Design review of a helical minibinder against HicA

The target was the mRNA interferase HicA: MSIDYSKLRSLTARRLISALTQDGFKLEREKGSHRQYIHPEKGRVTISFHHPSDTFPPKTLKSIIQDAAWTEQDLKRLGLLK

The starting design was an 83-residue minibinder: GEEEELIREAEEIIEELRRELENGSDDAKEVVRLLERLKEYSLEELEKVFDEIDRLSKKAGFSREQYNKLLRIYELIIMAATQ

Predicted starting complex, target first:
């Protein structure tokens, strides 16, 4: 079962940050437009944006979701997918 | 407990924004008014409120540092709600 990242294009930076926060990631570093979130077991996720309402291309969403180690089930649990 | 500490930290940041925006536009003052009511919102309502906060803050021309404060408040509330 593969995730259709094109259906996630409306997700904003703020919505992704909410999901990272709920899943136990913490902001470790912020520099310019880059924010690095760290989970002790899942690793690092970097998000780059200028405004909390910014959205992302599907390729970028795929990278973020893969770095967060999120499955489709995780996306539903975190409110990113219906 | 931890929830109370997270909310207290959020309230401190809201107070900082209130002082920074005291003489700001009507849009900036509305952002502060929405933030001061954070305890009244469910998690679902919080999303809609922050959509409006994002819109108003963009219109009001918030600095990057002010956007970072908004995001920190949001993170703290999410953390408190998931405890």
């Amino acid at each position: 079962m593969s995730i259709d990242y094109s259906k996630l294009r409306s997700l904003t930076a703020r919505r992704l940050i909410s999901a990272l926060t709920q899943d136990g990631f913490k902001l470790e570093r912020e520099k310019g437009s880059h924010r690095q979130y760290i989970h002790p077991e899942k690793g690092r996720v970097t998000i780059s944006f200028h405004h909390p309402s910014d959205t992302f291309p599907p390729k970028t969403l795929k990278s973020i979701i893969q770095d967060a180690a999120w499955t489709e089930q995780d996306l539903k649990r975190l409110g990113l997918l219906k | 407990g931890e929830e109370e500490e997270l909310i207290r930290e959020a309230e401190e940041i809201i107070e900082e924004l209130r002082r920074e925006l005291e003489n700001g536009s009507d849009d900036a003052k509305e952002v502060v008014r929405l933030l001061e009511r954070l305890k009244e919102y469910s998690l679902e309502e919080l999303e809609k409120v922050f959509d409006e906060i994002d819109r108003l803050s963009k219109k009001a021309g918030f600095s990057r540092e002010q956007y970072n404060k908004l995001l920190r408040i949001y993170e703290l509330i999410i953390m408190a709600a998931t405890q």

The site on HicA comprised a helical stretch bearing Arg14, Arg15, Ile17, Ser18, Thr21 and Gln22, strand residues including Glu30, Arg35 and Tyr37, and a loop running from Phe49 to Ser53. The binder met it with two helices. Helix 3 formed salt bridges from Glu47, Asp51 and Asp54 to the target's Arg14, while helix 4 presented a mixed hydrophobic and polar face from Tyr67 to Met79. Every structure and every effect on binding described here was computed, and none was measured. Each mutant was made from, and compared with, the running best, initially the starting design.

The first mutant was Asn68Asp/Leu71Tyr, on helix 4. Asn68 had hydrogen-bonded to the target's Glu30 and Arg35, and Leu71 had nestled among its Arg14, Ile17, Arg35, Phe49 and Pro52. Predicted binding was greatly reduced, and the complex could not be modelled reliably. Tyrosine may have been too large for the leucine's pocket, or aspartate may have been repelled by Glu30, but the two effects could not be separated.

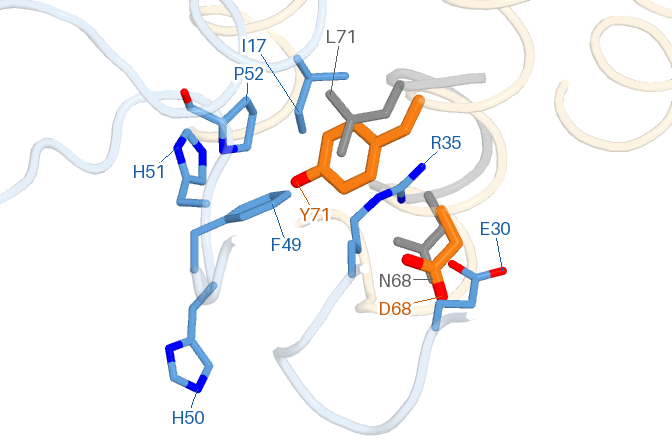
Asn68Asp/Leu71Tyr near the target's Ile17, Glu30, Arg35 and Phe49 to Pro52, with old side chains gray, new ones orange and target residues blue. Each close-up shows one of several predicted models, with close polar atoms joined by dashes; the text follows the consensus of the predictions, so the two can differ.

Glu75Arg reversed a charge on helix 4. The glutamate had formed a salt bridge with the target's Arg35, hydrogen-bonded to Tyr37 and lain against Ile17. This mutant underperformed badly in silico. The arginine leaned on Thr21 and brought its positive charge close to Arg35, while the binder's Leu71 lost touch with Ile17 and Arg35. Turning an attraction into a repulsion probably disturbed the neighboring packing too.

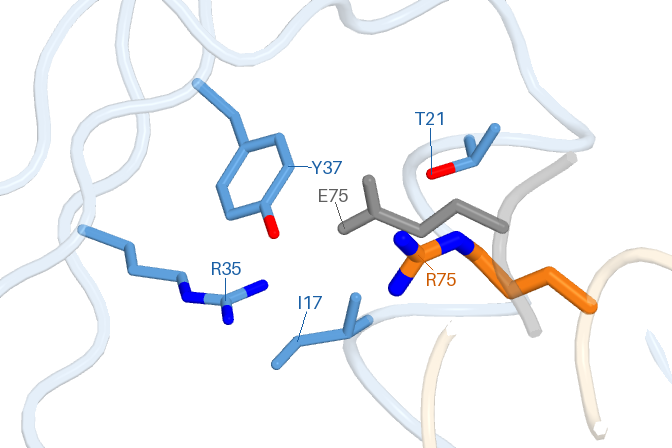
Glu75Arg with the target's Ile17, Thr21, Arg35 and Tyr37.

Tyr67Ser removed a ring on helix 4 that had rested against the target's His51 and Pro52 and hydrogen-bonded to His51. Predicted binding was reduced. Serine hardly reached either residue, and a new hydrogen bond from the binder's Arg64 to the target's His50 did not compensate. Covering this loop seemed to require a large side chain.

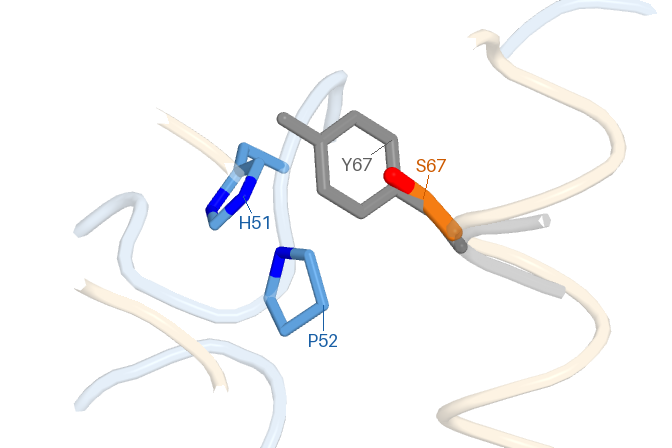
Tyr67Ser beside the target's His51 and Pro52.

Leu71Met was a conservative edit in the pocket lined by the target's Arg14, Ile17, Arg35, Phe49 and Pro52. It underperformed the starting design in silico. Methionine kept the other contacts but lost Phe49, suggesting that branched leucine filled this space better than a flexible, unbranched chain of similar size.

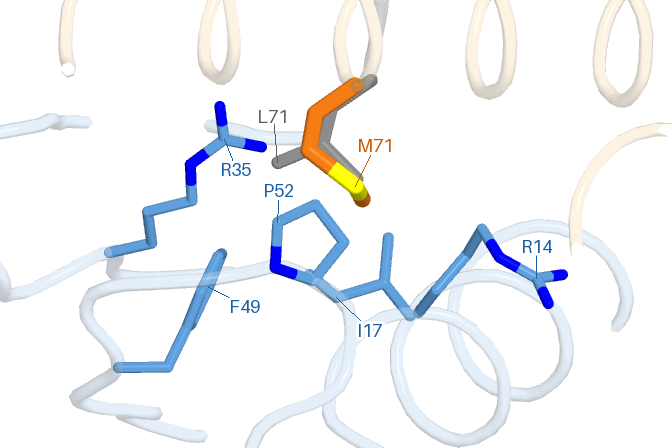
Leu71Met among the target's Arg14, Ile17, Arg35, Phe49 and Pro52.

Lys58Glu changed a helix 3 residue that had lain against the target's His51. Predicted binding improved, and this mutant became the running best. Glutamate made the same contact with His51. Elsewhere, the binder's Leu43 reached the target's Gln22 and its Arg64 hydrogen-bonded to the backbone of Gly32, while its Tyr74 let go of Ser18. The contacts at position 58 itself did not explain the gain.

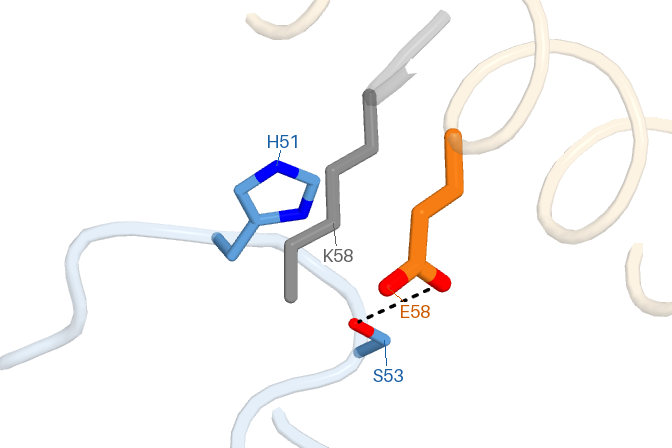
Lys58Glu near the target's His51 and Ser53.

Asp54Trp/Tyr67Ile altered both contact helices. Asp54 had been salt-bridged to the target's Arg14, and Tyr67 had covered His51 and Pro52. The result was a steep fall in predicted binding. Tryptophan lay against Arg14 and Pro52, and isoleucine reached only Pro52. The binder's Glu47 also lost its salt bridge to Arg15, and its Phe50 lost contact with Arg14. Added hydrophobic surface apparently could not replace the lost polar bonds, though neither edit could be blamed individually.

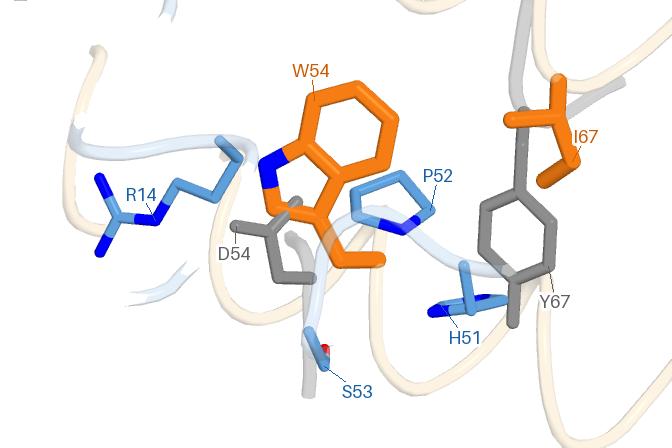
Asp54Trp/Tyr67Ile with the target's Arg14, His51, Pro52 and Ser53.

Leu38Ala/Thr82Gln changed a residue on helix 2 and another at the end of helix 4, neither in steady contact with the target. The pair outperformed the running best in silico and took its place. Ala38 stayed clear of the target, whereas Gln82 settled against the target's Gln22 and hydrogen-bonded to its backbone. The binder's Met79 also reached the target's Lys26. The interface had spread at its edge, but the gain could be assigned only to the edits together.

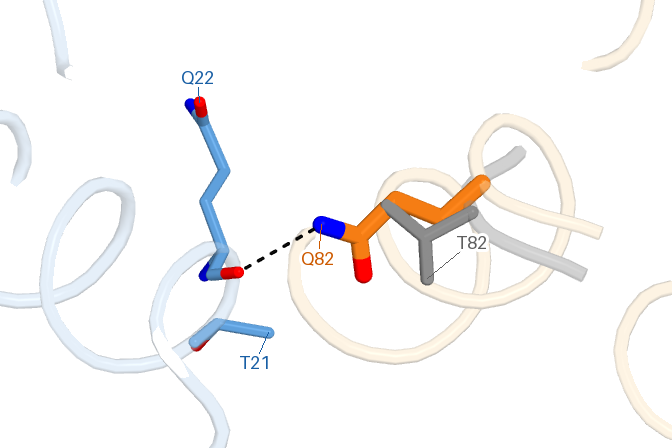
Thr82Gln near the target's Thr21 and Gln22.

Leu43Phe/Glu47Leu made helix 3 more hydrophobic. Leu43 had only grazed the target's Gln22, while Glu47 had formed salt bridges with Arg14 and Arg15. Predicted binding was essentially unchanged, and the edits were not kept. Phenylalanine made firmer contact with Gln22, while leucine merely brushed Arg14 and Gln22. Either the new packing offset the lost salt bridges, or those bridges contributed little.

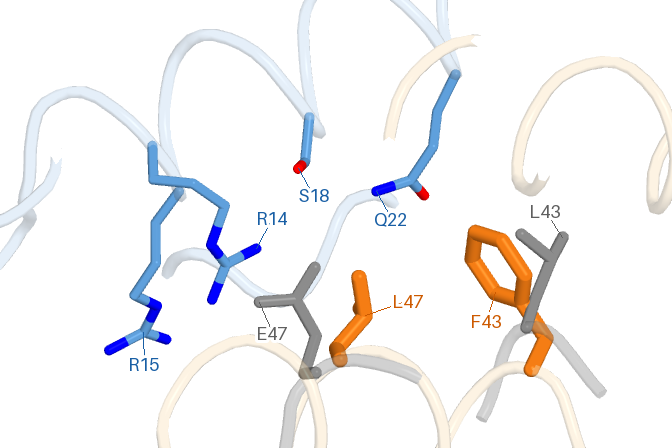
Leu43Phe/Glu47Leu with the target's Arg14, Arg15, Ser18 and Gln22.

Ile78Asn put a polar group where helix 4 had pressed against the target's Ser18, Thr21 and Gln22. The mutant underperformed in silico. Asparagine kept only faint contact with Ser18 and Gln22. The binder's Arg64 gained a salt bridge to Glu30 but came close to the like-charged Arg35, and its Glu47 lost the bridge to Arg15. Although the target residues around position 78 were polar, their carbon atoms probably offered a surface better suited to isoleucine.

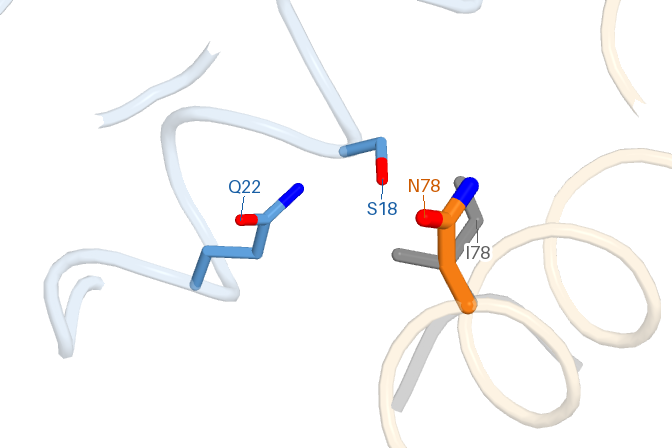
Ile78Asn beside the target's Ser18 and Gln22, with the old binder laid onto the new pose.

Tyr74Met replaced a helix 4 ring that, in the running best, lay only against the target's Arg14. Predicted binding was improved, and the edit was carried forward. Methionine touched Ile17 and Ser18 as well as Arg14. The binder's Glu47 gained a hydrogen bond to Ser18, although its Met79 left Lys26. A flexible hydrophobic chain likely followed the surface of the target's helix more closely than a rigid ring had.

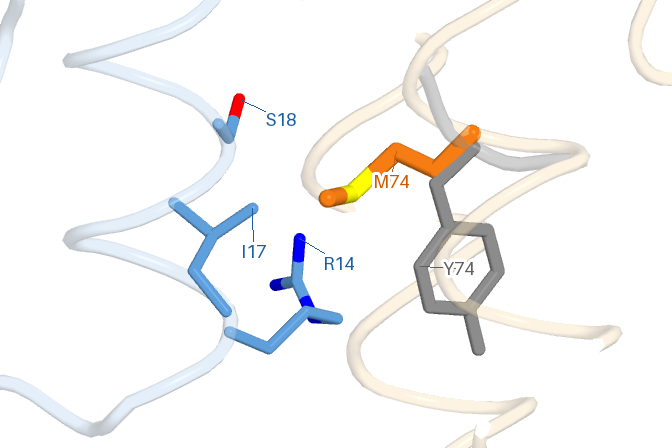
Tyr74Met against the target's Arg14, Ile17 and Ser18.

Glu47Lys/Asp54Asn removed acids from helix 3. Glu47 had paired with the target's Arg14 and Arg15 and hydrogen-bonded to Ser18, and Asp54 had paired with Arg14. Predicted binding was sharply reduced. Lysine placed a positive charge near Arg15, and asparagine only skimmed Arg14, Pro52 and Ser53. Since a mutant with leucine at 47 had been tolerated, the likely causes were the new repulsion, the loss of the Asp54 salt bridge, or both.

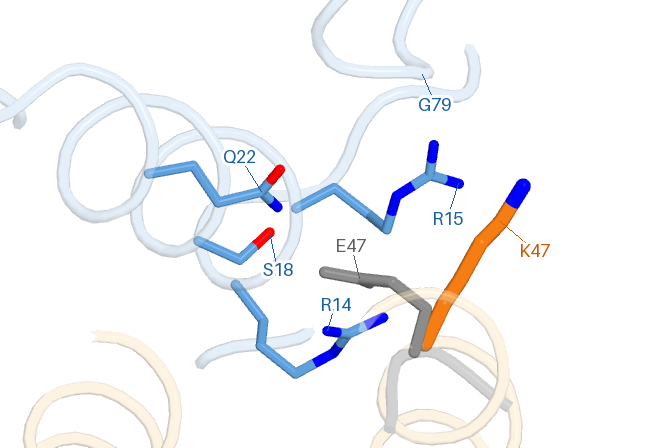
Glu47Lys with the target's Arg14, Arg15, Ser18, Gln22 and Gly79.

Leu71Met/Met74Glu changed adjacent turns of helix 4. Leu71 had filled the pocket between the target's Ile17, Arg35 and Phe49, and Met74 had covered Arg14, Ile17 and Ser18. This mutant underperformed by a wide margin in silico. Met71 lost Arg35, and Glu74 scarcely touched Arg14 despite their opposite charges. Leu71Met alone had cost less in an earlier background, which suggested that giving up hydrophobic contact at 74 added to the damage.

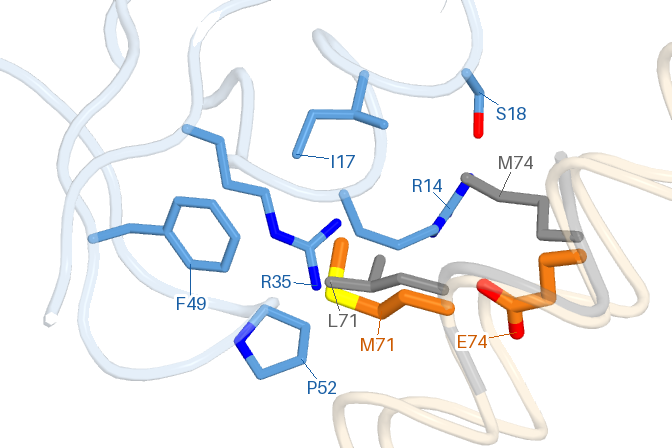
Leu71Met/Met74Glu among the target's Arg14, Ile17, Ser18, Arg35, Phe49 and Pro52.

Asn68Thr/Glu75Thr changed the helix 4 residues facing the target's strands. Asn68 had bonded to the target's Glu30 and Arg35, and Glu75 to Arg35 and Tyr37 while touching Ile17 and Thr21. Predicted binding was reduced. Thr68 held on to Arg35 alone, Thr75 hydrogen-bonded to Ser18 and touched Thr21, and the binder's Leu71 slipped from Arg35 and Phe49. The threonines were probably too short to maintain the polar network, though their separate shares were unknown.

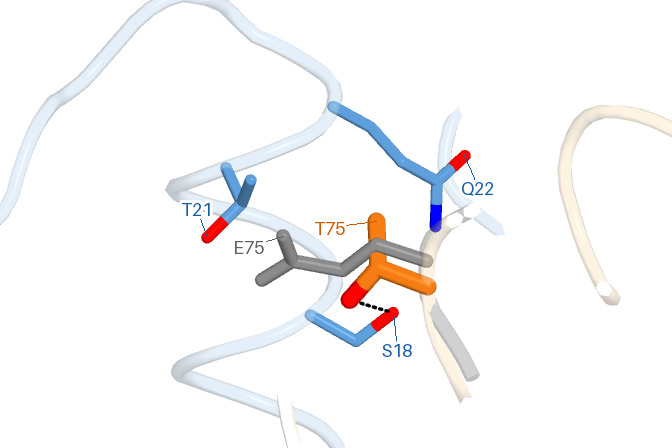
Glu75Thr near the target's Ser18, Thr21 and Gln22, with the old binder laid onto the new pose.

Glu75Lys again replaced the binder's partner for the target's Arg35 and Tyr37, this time as a single edit to lysine. Predicted binding was heavily reduced, and no dependable binding mode emerged. New contacts could not be read, but the result matched that for arginine and supported the inference that a positive charge was unwelcome beside Arg35.

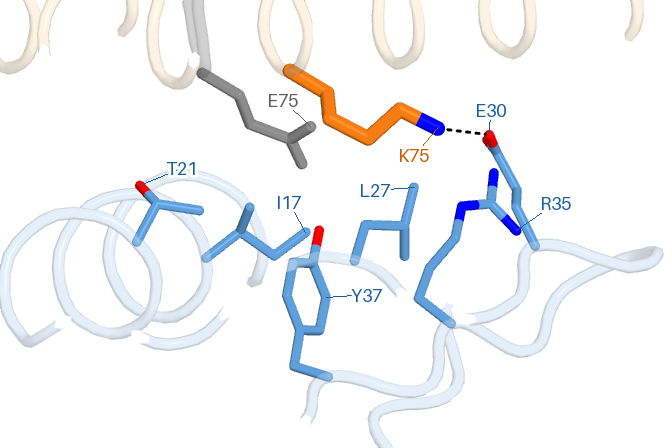
Glu75Lys with the target's Ile17, Thr21, Leu27, Glu30, Arg35 and Tyr37.

Phe50Pro/Arg64Gly affected helices 3 and 4. Phe50 had rested on the target's Arg14, while Arg64 had only light contact with its Gly32, Ser33, Phe49 and His50. The mutant severely underperformed in silico, and its placement on the target was uncertain. Proline interrupts a helix's backbone hydrogen bonds and glycine makes it more flexible, so either edit may have undermined the scaffold as well as removing a contact.

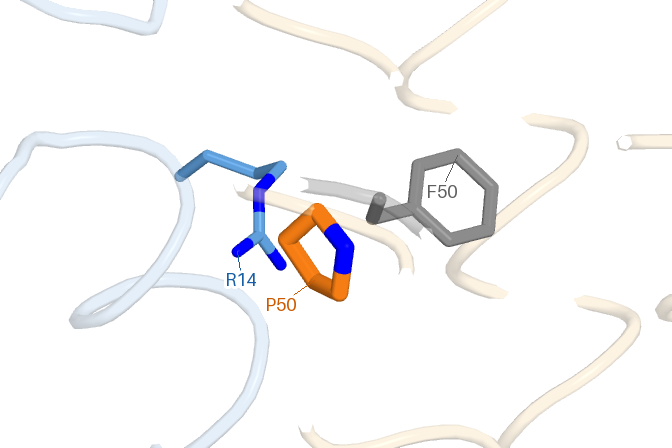
Phe50Pro near the target's Arg14, with the mutant laid onto the earlier design's pose.

Asn68His exchanged the amide that hydrogen-bonded to the target's Glu30 and Arg35 for an imidazole ring. Predicted binding stayed about the same, and Asn68 was retained. Histidine bonded to the same partners. Like asparagine, it can both donate and accept hydrogen bonds, which probably suited a position facing an acid and a base together.

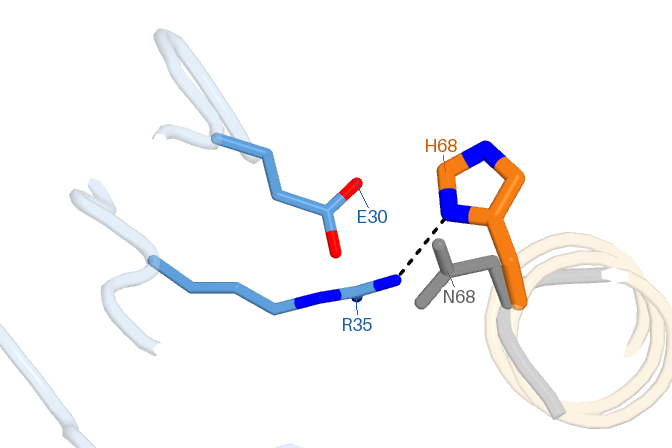
Asn68His with the target's Glu30 and Arg35.

Phe50Trp enlarged the helix 3 ring lying against the target's Arg14. It performed on a par with the running best in silico and was not adopted. Tryptophan made the same contact and found no new partner, suggesting that either aromatic ring could cover the arginine adequately.

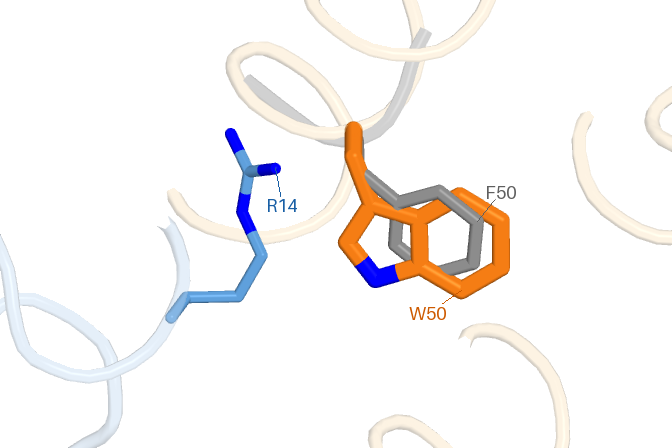
Phe50Trp against the target's Arg14.

Glu58Lys restored the original residue where the binder's glutamate lay against the target's His51. Predicted binding was effectively unchanged, and Glu58 stayed. Lysine touched His51 just as glutamate had. The earlier benefit of glutamate was thus not evident in this background, arguing against a firm charge preference here.

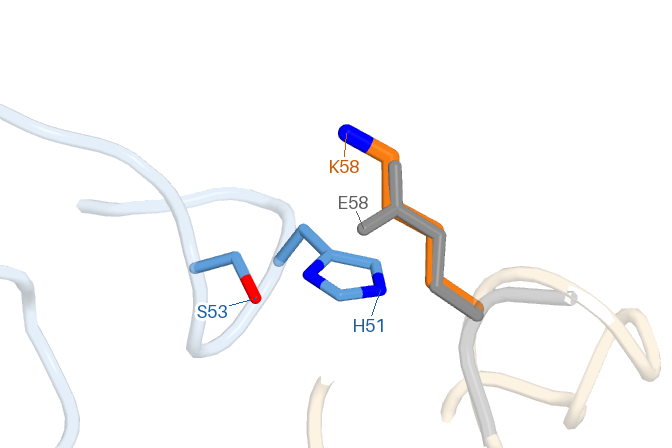
Glu58Lys near the target's His51 and Ser53.

Gln82Thr reverted the residue that touched the target's Gln22 and hydrogen-bonded to its backbone, while leaving the binder's Ala38 in place. Predicted binding held level, so the running best stood. Threonine made only slight contact with Gln22, and the binder's Met79 regained the target's Lys26. The glutamine's hydrogen bond therefore seemed dispensable here, and the source of the earlier gain from Leu38Ala/Thr82Gln remained unresolved.

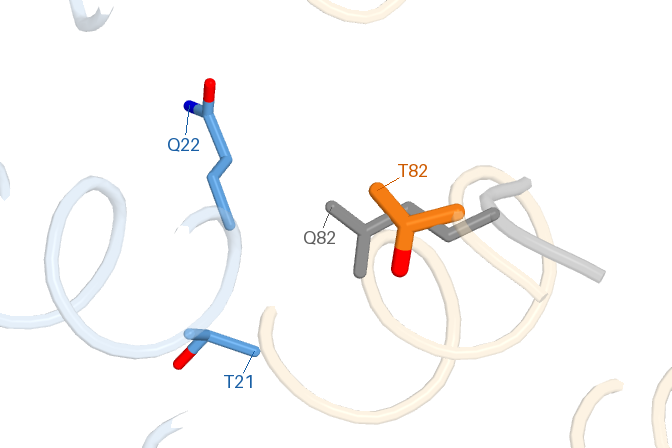
Gln82Thr near the target's Thr21 and Gln22.

The overall best design was Leu38Ala/Lys58Glu/Tyr74Met/Thr82Gln. It far outperformed the starting design in silico, and its interface was modelled with confidence.

Its sequence was: GEEEELIREAEEIIEELRRELENGSDDAKEVVRLLERAKEYSLEELEKVFDEIDRLSEKAGFSREQYNKLLRIMELIIMAAQQ

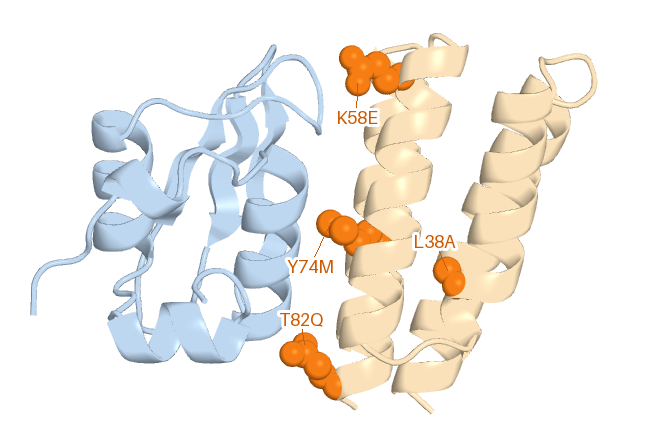
The whole final complex, with the target pale blue, the binder pale orange and the side chains that differ from the start as orange spheres.

The predictions favored a binder that laid a closely fitted hydrophobic stripe along helix 4. This meant leucine at 71 in the pocket by the target's Ile17 and Phe49, methionine at 74 across Arg14, Ile17 and Ser18, and isoleucine at 78 against Thr21 and Gln22. Beside that stripe they favored tyrosine at 67 over the target's His51 and Pro52, glutamate at 75 for Arg35 and Tyr37, and asparagine or histidine at 68 between Glu30 and Arg35.

On helix 3, they favored an aromatic ring at 50 and acids around the target's Arg14. The evidence for Asp54 came only from paired edits, Asp51 was never varied, and Glu47 could give way to leucine when Phe43 accompanied it. Binder positions 58 and 82 accepted their original residues in the final background. The clearest things to avoid, by these predictions, were a positive charge at 75, a small residue at 67, methionine at 71 and asparagine at 78. Paired edits also cautioned against a positive charge at 47, an acid at 74, and proline or glycine within the contact helices.